# Designing a Minibinder Around an Exposed Lysine

A lysine stands out on this face of the target, a restriction endonuclease domain-containing protein from Haliscomenobacteraceae. Its long, positively charged side chain invites acidic partners, while the surface around it mixes aromatic rings, greasy side chains and polar backbone.

Target: MTLSSGAKTQDIPSYLIYEMDDGRPIYYKGYKEVLAGTKDFEAIMADSTLQAWLKSELCALLKILLPAGYIITVGEQGLQLGKLKWRAADVAIFKKENFVLSNHYSSKAPDIAIEIDTKADLDSPGASIDYFDRKNRQLFEFGVKKVIWIFTEVHMIKVLVPGEDMQHFEWEEDITVMEGVQFNLQKIVDQLL

Starting binder: SLDLAALPIPPGPYGISLARVLGQAELVASSDDDDEDDEEIMEILVEMAEDIMEFWERERAAR

Modelled complex:
């Protein structure tokens, strides 16, 4: 494998790296504004109120619904997929035997990863298609069994399972996390209103 | 050279960025593989850590 020198030879500082794709750095959305001095780094790392609230509500609901033997984390949960390969997940659900409580990113795969939008900069050509496809494939290779993407601006959910076609849902539809465990984003939002 | 184990951990987002790099360094150091790229990878990781610490120090000094 040819190692990418992009993390060193680019003019973009390393602290702006959000994820690492086989030595290829993926930067935070908003990193150009930080470099230009028009945004603070803290501002581009922070969740929006909506993202923070949805993570909180999903975590609370799923902690009630998940069967014994599962651990849920909220995040970002760091995942060390390999050398110069790391990804982040907003919510991760692990079987207990695959969960290690430590000060490190997890080297073991959750069964389920749930993403609420992305903090990744998707401005490069093909990045939105290339980014999601590459991340999903890498998570599946790592051992993740299902990835659920929540898109807050268009109110859409995509569910991916290895070897199956991607499924698309509206927020008003029940989303199966695992057998017997479901959530419905619109019902969650309706409780606030 | 920079001793990764001795680094102070910055607060907030710089600390998050550094933790990622340190996790990678531990993964490379603990690998059973005889990967001929490991020394080059460690060099990259040290340089990334140096970048993070440099920017944090500059931000701290500017306050």
């Amino acid at each position: 494998m040819t190692l990418s020198s992009g993390a060193k030879t680019q003019d973009i500082p390393s602290y702006l790296i959000y994820e690492m794709d086989d030595g290829r750095p993926i930067y935070y959305k908003g990193y150009k504004e930080v470099l230009a001095g028009t945004k603070d780094f803290e501002a581009i790392m922070a969740d929006s109120t909506l993202q923070a609230w949805l993570k909180s509500e999903l975590c609370a609901l799923l902690k009630i619904l998940l069967p014994a033997g599962y651990i849920i984390t909220v995040g970002e949960q760091g995942l060390q997929l390999g050398k110069l390969k790391w990804r982040a997940a907003d919510v991760a659900i692990f079987k207990k035997e695959n969960f290690v409580l430590s000060n490190h990113y997890s080297s073991k795969a959750p069964d389920i990863a749930i993403e609420i939008d992305t903090k990744a900069d998707l401005d490069s050509p093909g990045a939105s298609i290339d980014y999601f496809d590459r991340k999903n494939r890498q998570l599946f290779e790592f051992g993740v069994k299902k990835v659920i993407w929540i898109f807050t601006e268009v109110h859409m959910i995509k569910v991916l399972v290895p070897g199956e076609d991607m499924q698309h849902f509206e927020w008003e539809e029940d989303i199966t996390v695992m057998e017997g465990v479901q959530f419905n984003l619109q019902k969650i939002v309706d409780q606030l209103l | 050279s920079l001793d990764l184990a001795a680094l102070p951990i910055p607060p907030g987002p710089y600390g998050i960025s550094l933790a990622r790099v340190l996790g990678q360094a531990e993964l490379v150091a603990s690998s059973d593989d005889d990967d001929e790229d490991d020394e080059e990878i460690m060099e990259i990781l040290v340089e990334m850590a140096e970048d993070i610490m440099e920017f944090w120090e500059r931000e701290r000094a500017a306050r």

The lysine is the target's Lys83. In the starting model, the binder's Asp35 and Asp38 form salt bridges with it and Ser31 adds a hydrogen bond. The 63-residue minibinder lays two helices on the site. Helix 1 runs from the target's Phe41 and Met45 past Tyr15 to Gln80 and Trp86; helix 2 covers Leu3, Leu84, Ser14 and Tyr15.

Structures and outcomes here are all computed, not measured: each reported effect rests on how a structure prediction model scores the interface. Every trial changes the parent, meaning the best design so far, and a substitution is carried forward only if the result is predicted to beat that parent.

## Trial 1: Asp38Glu/Phe55Ile

Predicted consequence of Asp38Glu/Phe55Ile: weakened binding. The parent stays as it was.

Both positions are in helix 2. In the parent, Asp38 pairs with the target's Lys83, and Phe55 lies against the target's Pro13 and Tyr15. The model cannot place the variant with confidence, so its new contacts are unknown. Glutamate keeps the negative charge, whereas isoleucine gives up an aromatic ring beside Tyr15. That may matter, but the pair cannot be separated here.

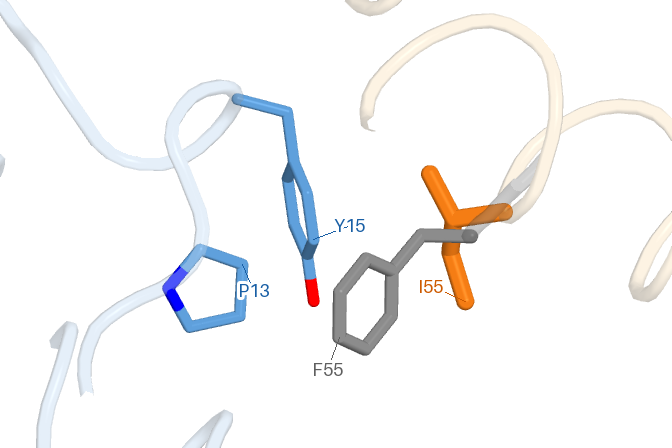
Close-up of Phe55Ile, with the old side chain in gray, the new one in orange and the target's Pro13 and Tyr15 in blue. Dashes in these pictures mark polar contacts in a single prediction; only those that persist from model to model count as bonds in the text.

## Trial 2: Pro13Asp

Should Pro13Asp be made, recognition of the target is predicted to deteriorate sharply. The substitution is dropped.

The binder's Pro13, in helix 1, nestles against the target's Phe41, Glu42 and Met45. No reliable placement emerges for the aspartate variant. A likely reason is charge: aspartate brings a negative group to a spot that already holds Glu42 and two hydrophobic side chains.

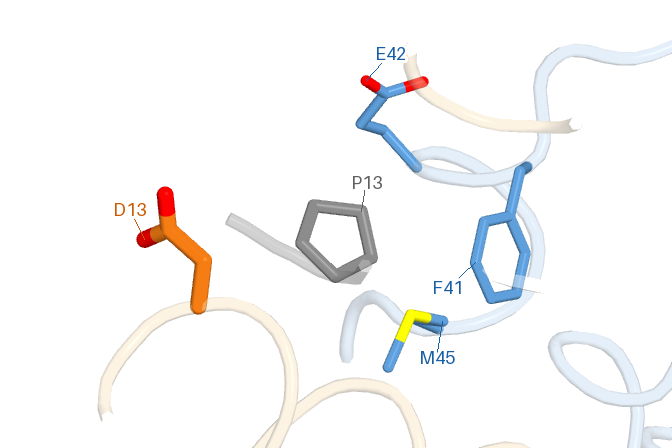
Close-up of Pro13Asp, laid onto the earlier design's pose, with the target's Phe41, Glu42 and Met45.

## Trial 3: Gly23Glu

Gly23Glu is evaluated for its effect on binding to the target, and the computed call is unfavorable. The parent keeps its glycine.

Gly23 sits in helix 1 and makes only marginal contact with the target's Gln80. With glutamate there, the model loses confidence in the complex. Glycine has no side chain, so the probable difficulty is finding room for a long, charged one.

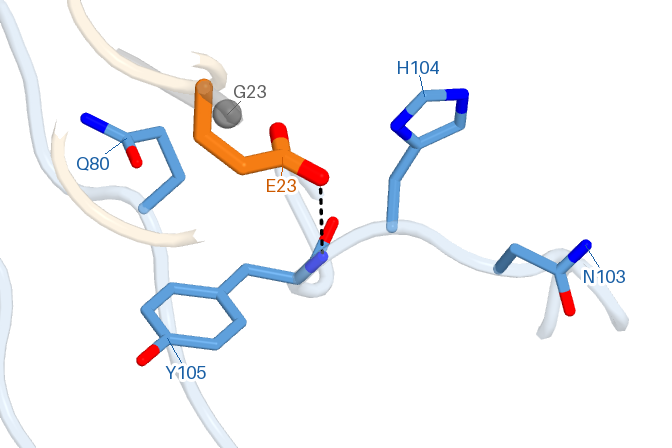
Close-up of Gly23Glu, with the target's Gln80, Asn103, His104 and Tyr105.

## Trial 4: Ala19Gln

In the presence of Ala19Gln, predicted binding to the target appears enhanced. Gln19 is carried forward into a new parent.

Ala19, in helix 1, has no lasting contact with the target. Glutamine reaches only the fringe of the target's Asn103, a polar neighbor that could suit its amide. Meanwhile, Arg20 loses its side chain's hydrogen bond to the backbone of Tyr18. Changes this small do not really account for the gain.

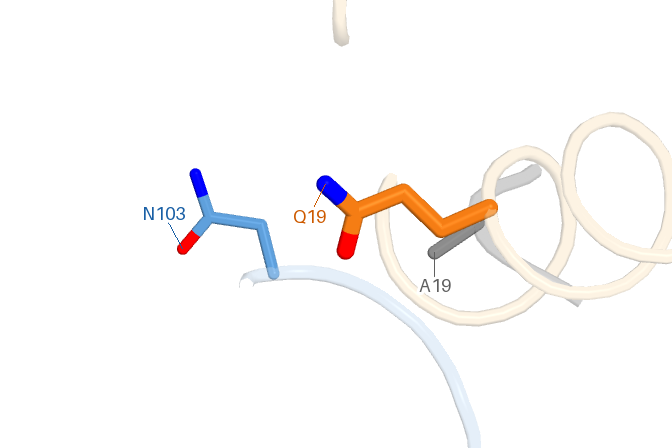
Close-up of Ala19Gln, with the target's Asn103.

## Trial 5: Tyr14Ser/Asp34Asn

Predicted consequence of Tyr14Ser/Asp34Asn: preserved binding. With no clear gain, neither substitution is kept.

In helix 1, Tyr14 packs against the target's Tyr15 and Phe41; serine keeps just a trace of contact with Phe41. Asp34, in the loop between the helices, has no steady target contact, and neither does asparagine. The tyrosine ring may therefore contribute little, although one substitution could be masking the other.

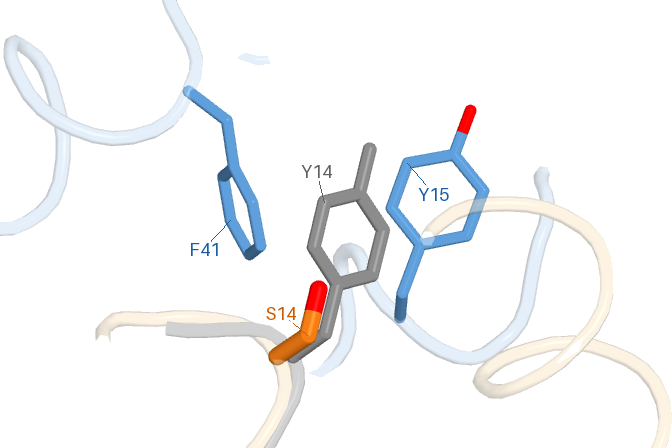
Close-up of Tyr14Ser, with the target's Tyr15 and Phe41.

## Trial 6: Phe55His

Should Phe55His be made, recognition of the target is predicted to improve. His55 joins Gln19 in the parent.

Near the end of helix 2, histidine packs on the same two target residues as phenylalanine did, Pro13 and Tyr15. It keeps an aromatic ring while adding polarity, which may suit a site beside a tyrosine's hydroxyl. The listed contacts are unchanged, so they do not themselves explain the improvement.

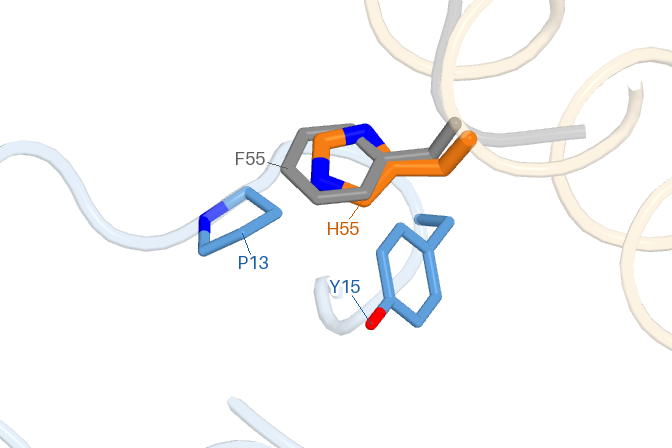
Close-up of Phe55His, with the target's Pro13 and Tyr15.

## Trial 7: Arg20Ala

Arg20Ala is evaluated for its effect on binding to the target, and the computed call is neutral. The parent retains arginine.

Arg20 looks like a centerpiece of helix 1. Its side chain hydrogen-bonds to the target's Tyr28, Tyr105 and the backbone of Ile17, and forms a salt bridge with Glu76. Alanine loses all of these, but keeps the backbone hydrogen bond to Gln80 and packing on Trp86 and Tyr105. Gln24 also gains packing on Leu84. The retained contacts may be enough to hold the helix in place.

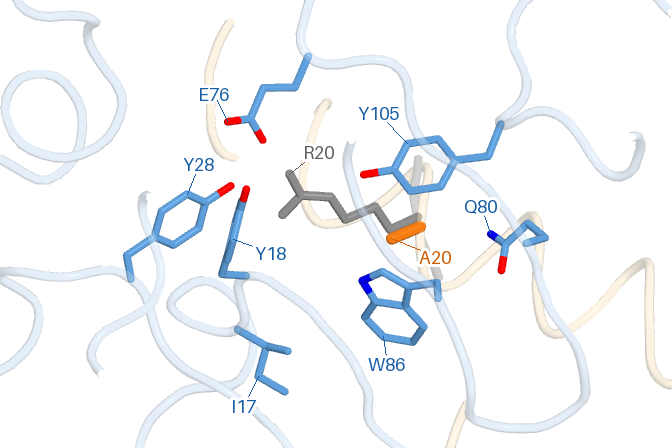
Close-up of Arg20Ala, with the target's Ile17, Tyr18, Tyr28, Glu76, Gln80, Trp86 and Tyr105.

## Trial 8: Ile52Lys

In the presence of Ile52Lys, predicted binding to the target appears greatly diminished. Ile52 remains in the parent.

This helix 2 isoleucine packs on the target's Ser14 and Tyr15. With lysine, the model finds no trustworthy arrangement. The likely cause is the exchange of a hydrophobic side chain for a charged one where the parent relies on packing.

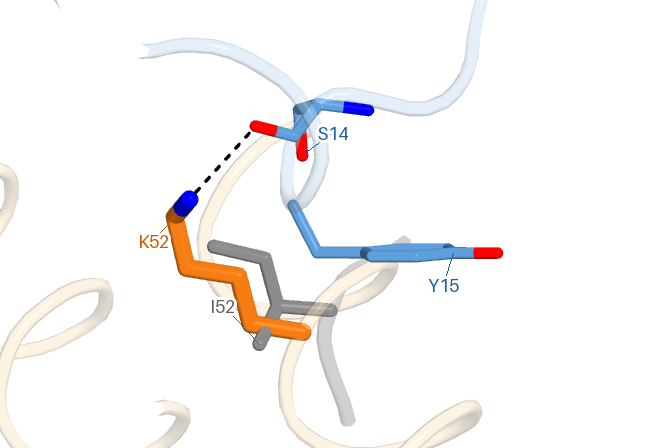
Close-up of Ile52Lys, with the target's Ser14 and Tyr15.

## Trial 9: Pro13Lys

Predicted consequence of Pro13Lys: preserved binding. The parent is unchanged.

Lys13 still packs on the target's Phe41 and Met45, and now forms a salt bridge with Glu42, as opposite charges allow. Elsewhere, Tyr14 loses its packing on Phe41, Ile16 on Met45 and Ile52 on Tyr15. The new charge pair may simply be offset by these losses.

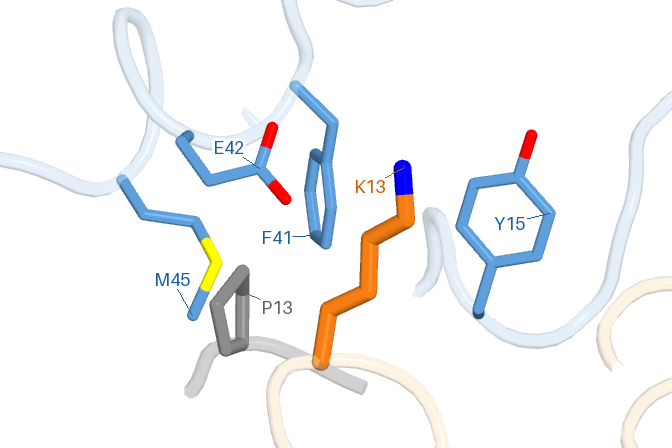
Close-up of Pro13Lys, with the target's Tyr15, Phe41, Glu42 and Met45.

## Trial 10: Arg20Trp

Should Arg20Trp be made, recognition of the target is predicted to deteriorate sharply. Arginine stays.

Tryptophan packs on the target's Leu79, Gln80, Trp86 and Tyr105, but the polar contacts of Arg20 disappear, including the backbone hydrogen bond to Gln80. His55 also loses contact with the target's Pro13. Since alanine does without the arginine side chain at little predicted cost, the bulk of tryptophan is the likelier problem.

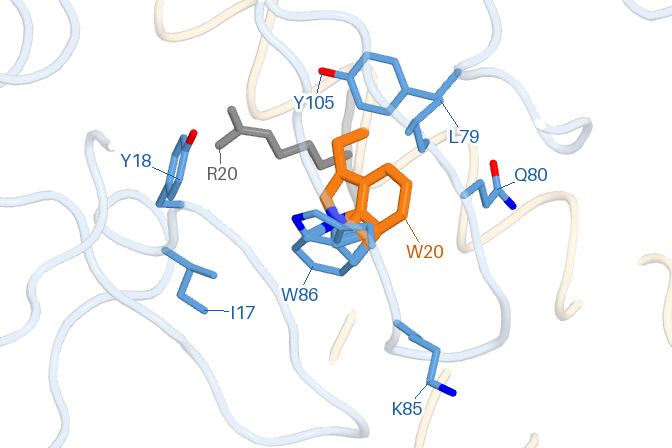
Close-up of Arg20Trp, with the target's Ile17, Tyr18, Leu79, Gln80, Lys85, Trp86 and Tyr105.

## Trial 11: Pro13Gly/Gln24Asn

Pro13Gly/Gln24Asn is evaluated for its effect on binding to the target, and the computed call is favorable. Both substitutions enter the parent.

Gly13 gives up proline's packing, but its backbone hydrogen-bonds to the target's Glu42. Asn24, also in helix 1, keeps its side chain's hydrogen bonds to Gln80 and to the backbone of Gly82 and Leu84, along with packing on Trp86. Arg20, Leu27 and Ile41 gain packing on Tyr18, Gln80 and Met1, respectively. Asparagine's shorter amide evidently preserves the polar pattern, but the gain cannot be assigned to either substitution alone.

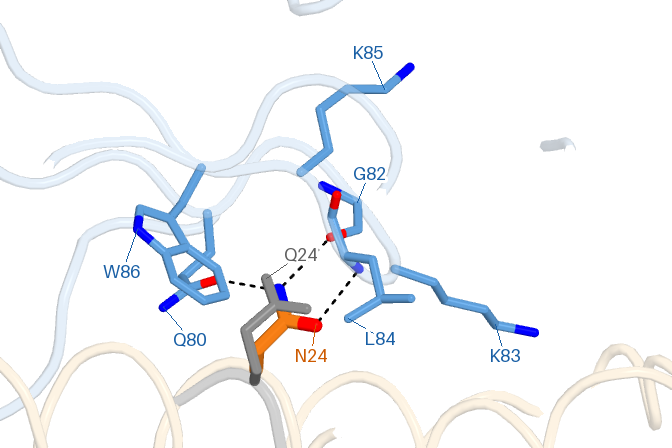
Close-up of Gln24Asn, with the target's Gln80, Gly82, Lys83, Leu84, Lys85 and Trp86.

## Trial 12: Gly23Ile

In the presence of Gly23Ile, predicted binding to the target appears greatly diminished. Gly23 is retained.

Isoleucine does find a partner, packing on the target's Tyr105. Yet Tyr14 lets go of Phe41, and Arg20 loses both its packing on Tyr18 and its backbone hydrogen bond to Gln80. As with glutamate, added size at this glycine probably disturbs the fit.

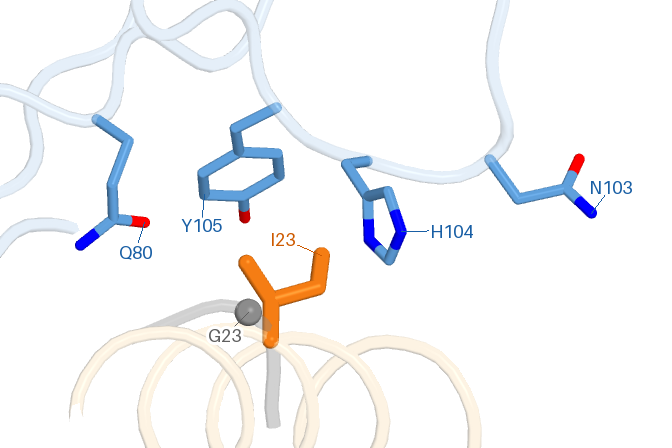
Close-up of Gly23Ile, with the target's Gln80, Asn103, His104 and Tyr105.

## Trial 13: Gly13Val

Predicted consequence of Gly13Val: strongly weakened binding. The parent holds on to Gly13.

Valine loses the backbone hydrogen bond to the target's Glu42 and makes no steady contact in its place. Tyr14 and Ile41 also lose their packing on Phe41 and Met1, while Glu47 gains packing on Lys8. Valine adds bulk without the positive charge that let lysine pair with Glu42, which may be why it fares worse here.

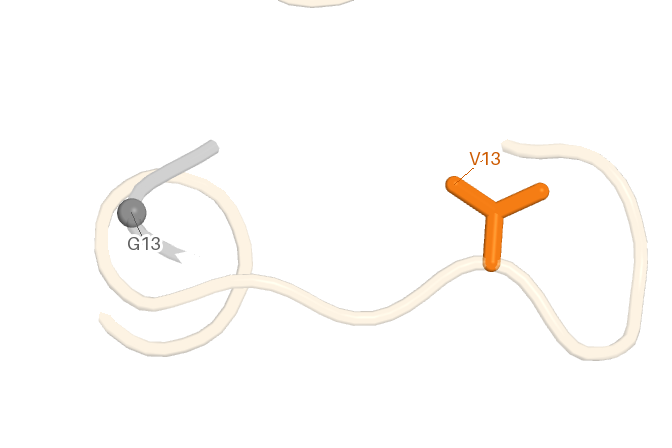
Close-up of Gly13Val, with the old binder laid onto the new pose and no target residue close enough to be drawn.

## Trial 14: Leu27Ile

Should Leu27Ile be made, recognition of the target is predicted to continue essentially unaltered. The parent keeps leucine.

Leu27, in helix 1, packs on the target's Gln80, Gly82 and Lys83; isoleucine retains only the Gln80 contact. The two side chains are equal in size and similarly hydrophobic, which probably explains the small effect.

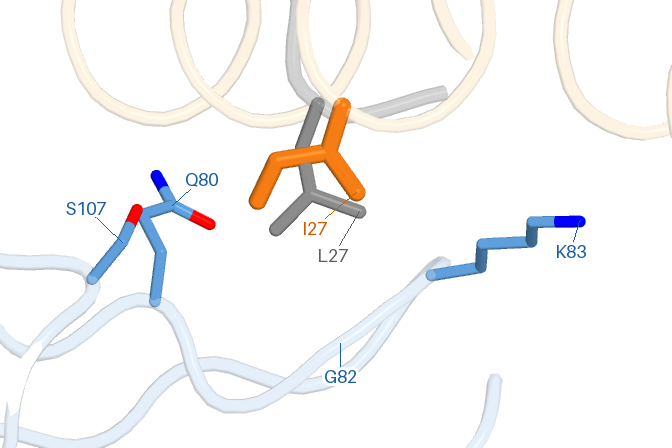
Close-up of Leu27Ile, with the target's Gln80, Gly82, Lys83 and Ser107.

## Trial 15: Glu47Gln

Glu47Gln is evaluated for its effect on binding to the target, and the computed call is unfavorable. Glu47 stays.

Neither side chain has a steady target contact at this helix 2 position, and Glu26 even gains a hydrogen bond to His104. The contacts therefore leave the result unexplained. Losing a negative charge near the target's Lys8, which Glu47 paired with in the starting model, is one possibility.

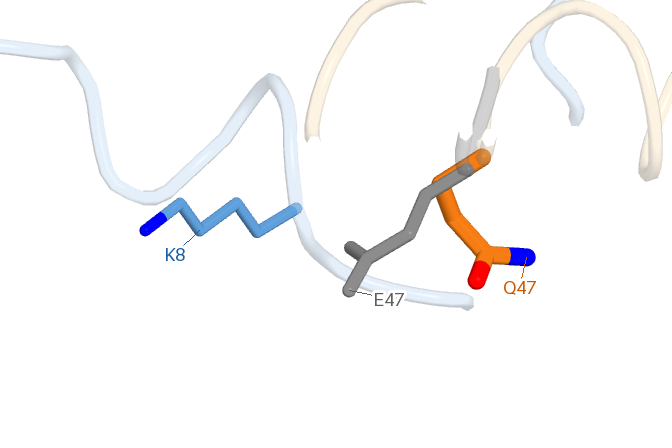
Close-up of Glu47Gln, with the target's Lys8.

## Trial 16: Gly23Asn/His55Val

In the presence of Gly23Asn/His55Val, predicted binding to the target appears greatly diminished. Neither substitution is adopted.

Asn23 packs on and hydrogen-bonds to the target's His104, which Glu26 now also reaches. Val55 keeps Tyr15 but loses Pro13. Arg20's backbone and Asn24 both lose hydrogen bonds to Gln80, and Ile41 loses Met1. Crowding at position 23 and the missing ring at position 55 could each contribute; the trial cannot divide the blame.

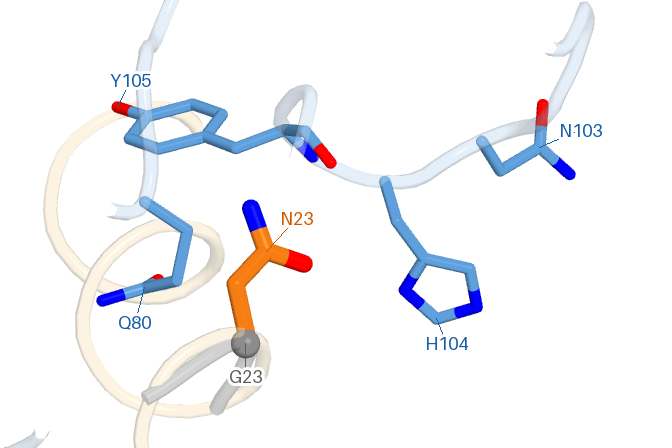
Close-up of Gly23Asn, with the target's Gln80, Asn103, His104 and Tyr105.

## Trial 17: Gly23Ile/Asp37Glu

Predicted consequence of Gly23Ile/Asp37Glu: strongly weakened binding. The parent again stands.

Ile23 packs on the target's Gln80, His104 and Tyr105, while Glu37, in helix 2, shifts from Leu3 to Met1. Arg20 loses its packing on Tyr18 and its backbone hydrogen bond to Gln80, and Asn24 loses the backbone of Gly82. Ile23 alone is already predicted to be very harmful, so its bulk may suffice; the effect of Glu37 remains unknown.

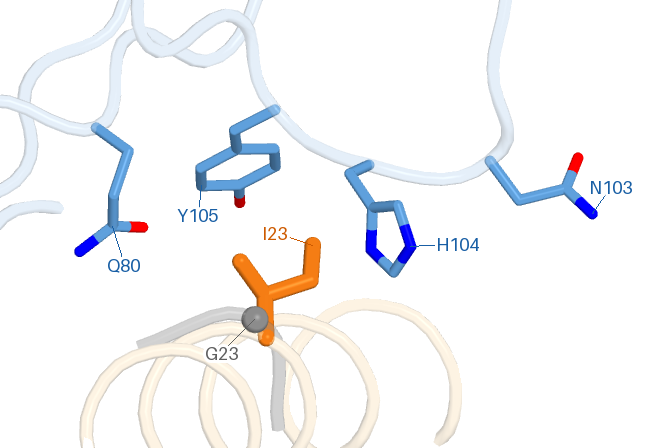
Close-up of Gly23Ile, with the target's Gln80, Asn103, His104 and Tyr105.

## Trial 18: Asn24Val

Should Asn24Val be made, recognition of the target is predicted to deteriorate sharply. Asn24 is kept.

Valine packs on the target's Lys83 and Trp86 but loses the hydrogen bonds to Gln80 and to the backbone of Gly82 and Leu84. Its side chain cannot form hydrogen bonds, a plausible reason for the drop. Nearby, Arg20 and Leu27 lose contacts with Gln80, and Ser31 loses Lys83, outweighing new contacts from Glu26 to His104 and Asp51 to Pro13.

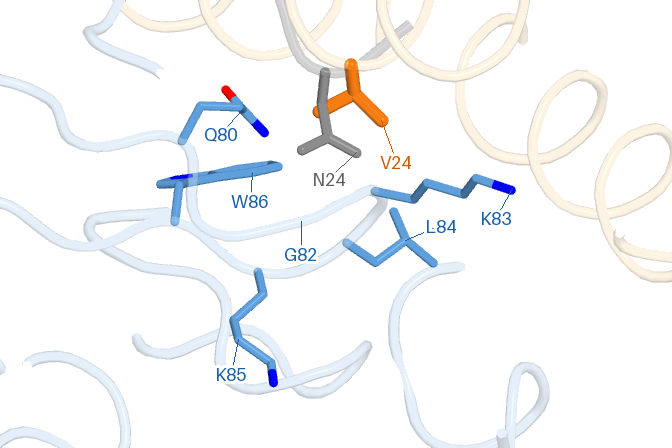
Close-up of Asn24Val, with the target's Gln80, Gly82, Lys83, Leu84, Lys85 and Trp86.

## The best design

The best design is the parent that emerges from trial 11, carrying Pro13Gly, Ala19Gln, Gln24Asn and Phe55His. Its predicted binding is far better than that of the start, and the model is confident in its interface.

Final binder: SLDLAALPIPPGGYGISLQRVLGNAELVASSDDDDEDDEEIMEILVEMAEDIMEHWERERAAR

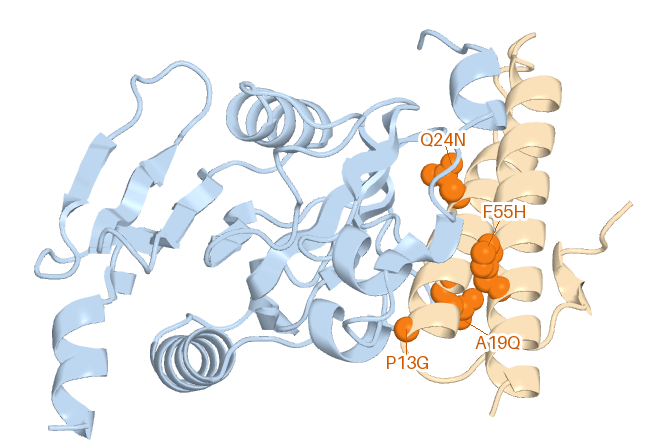
The whole final complex, with the target in pale blue, the binder in pale orange and the side chains that differ from the start as orange spheres.

## What this target wants from a binder

The predictions favor a polar amide at position 24, facing the target's Gln80 and the backbone of Gly82 and Leu84. Glutamine and asparagine both make those hydrogen bonds; valine cannot. Position 23 is best left as glycine: every larger side chain tried there accompanies a predicted loss, though asparagine was tested only alongside another change.

Near the target's Glu42, position 13 favors glycine, with some doubt because it arrived together with Asn24. Proline and lysine are workable, while aspartate and valine are best avoided. At position 55, an aromatic side chain suits the target's Pro13 and Tyr15, and histidine is predicted to beat phenylalanine. The aliphatic replacements fared worse, but only in paired trials. Position 52 favors a hydrophobic residue over lysine.

Some prominent contacts matter less than they appear to. Arg20 can become alanine at little predicted cost, but not tryptophan, and Leu27 tolerates isoleucine. Tyr14 may be similarly flexible. Gln19 helps for reasons the contacts do not reveal.

As for Lys83, the final model surrounds it with Asp33, Asp35 and Asp38. Acidic partners make chemical sense there, but no trial isolates their value. The broader lesson is that a new contact is not automatically a gain: isoleucine at position 23 and tryptophan at position 20 both find partners, yet the predictions favor the residues they replace.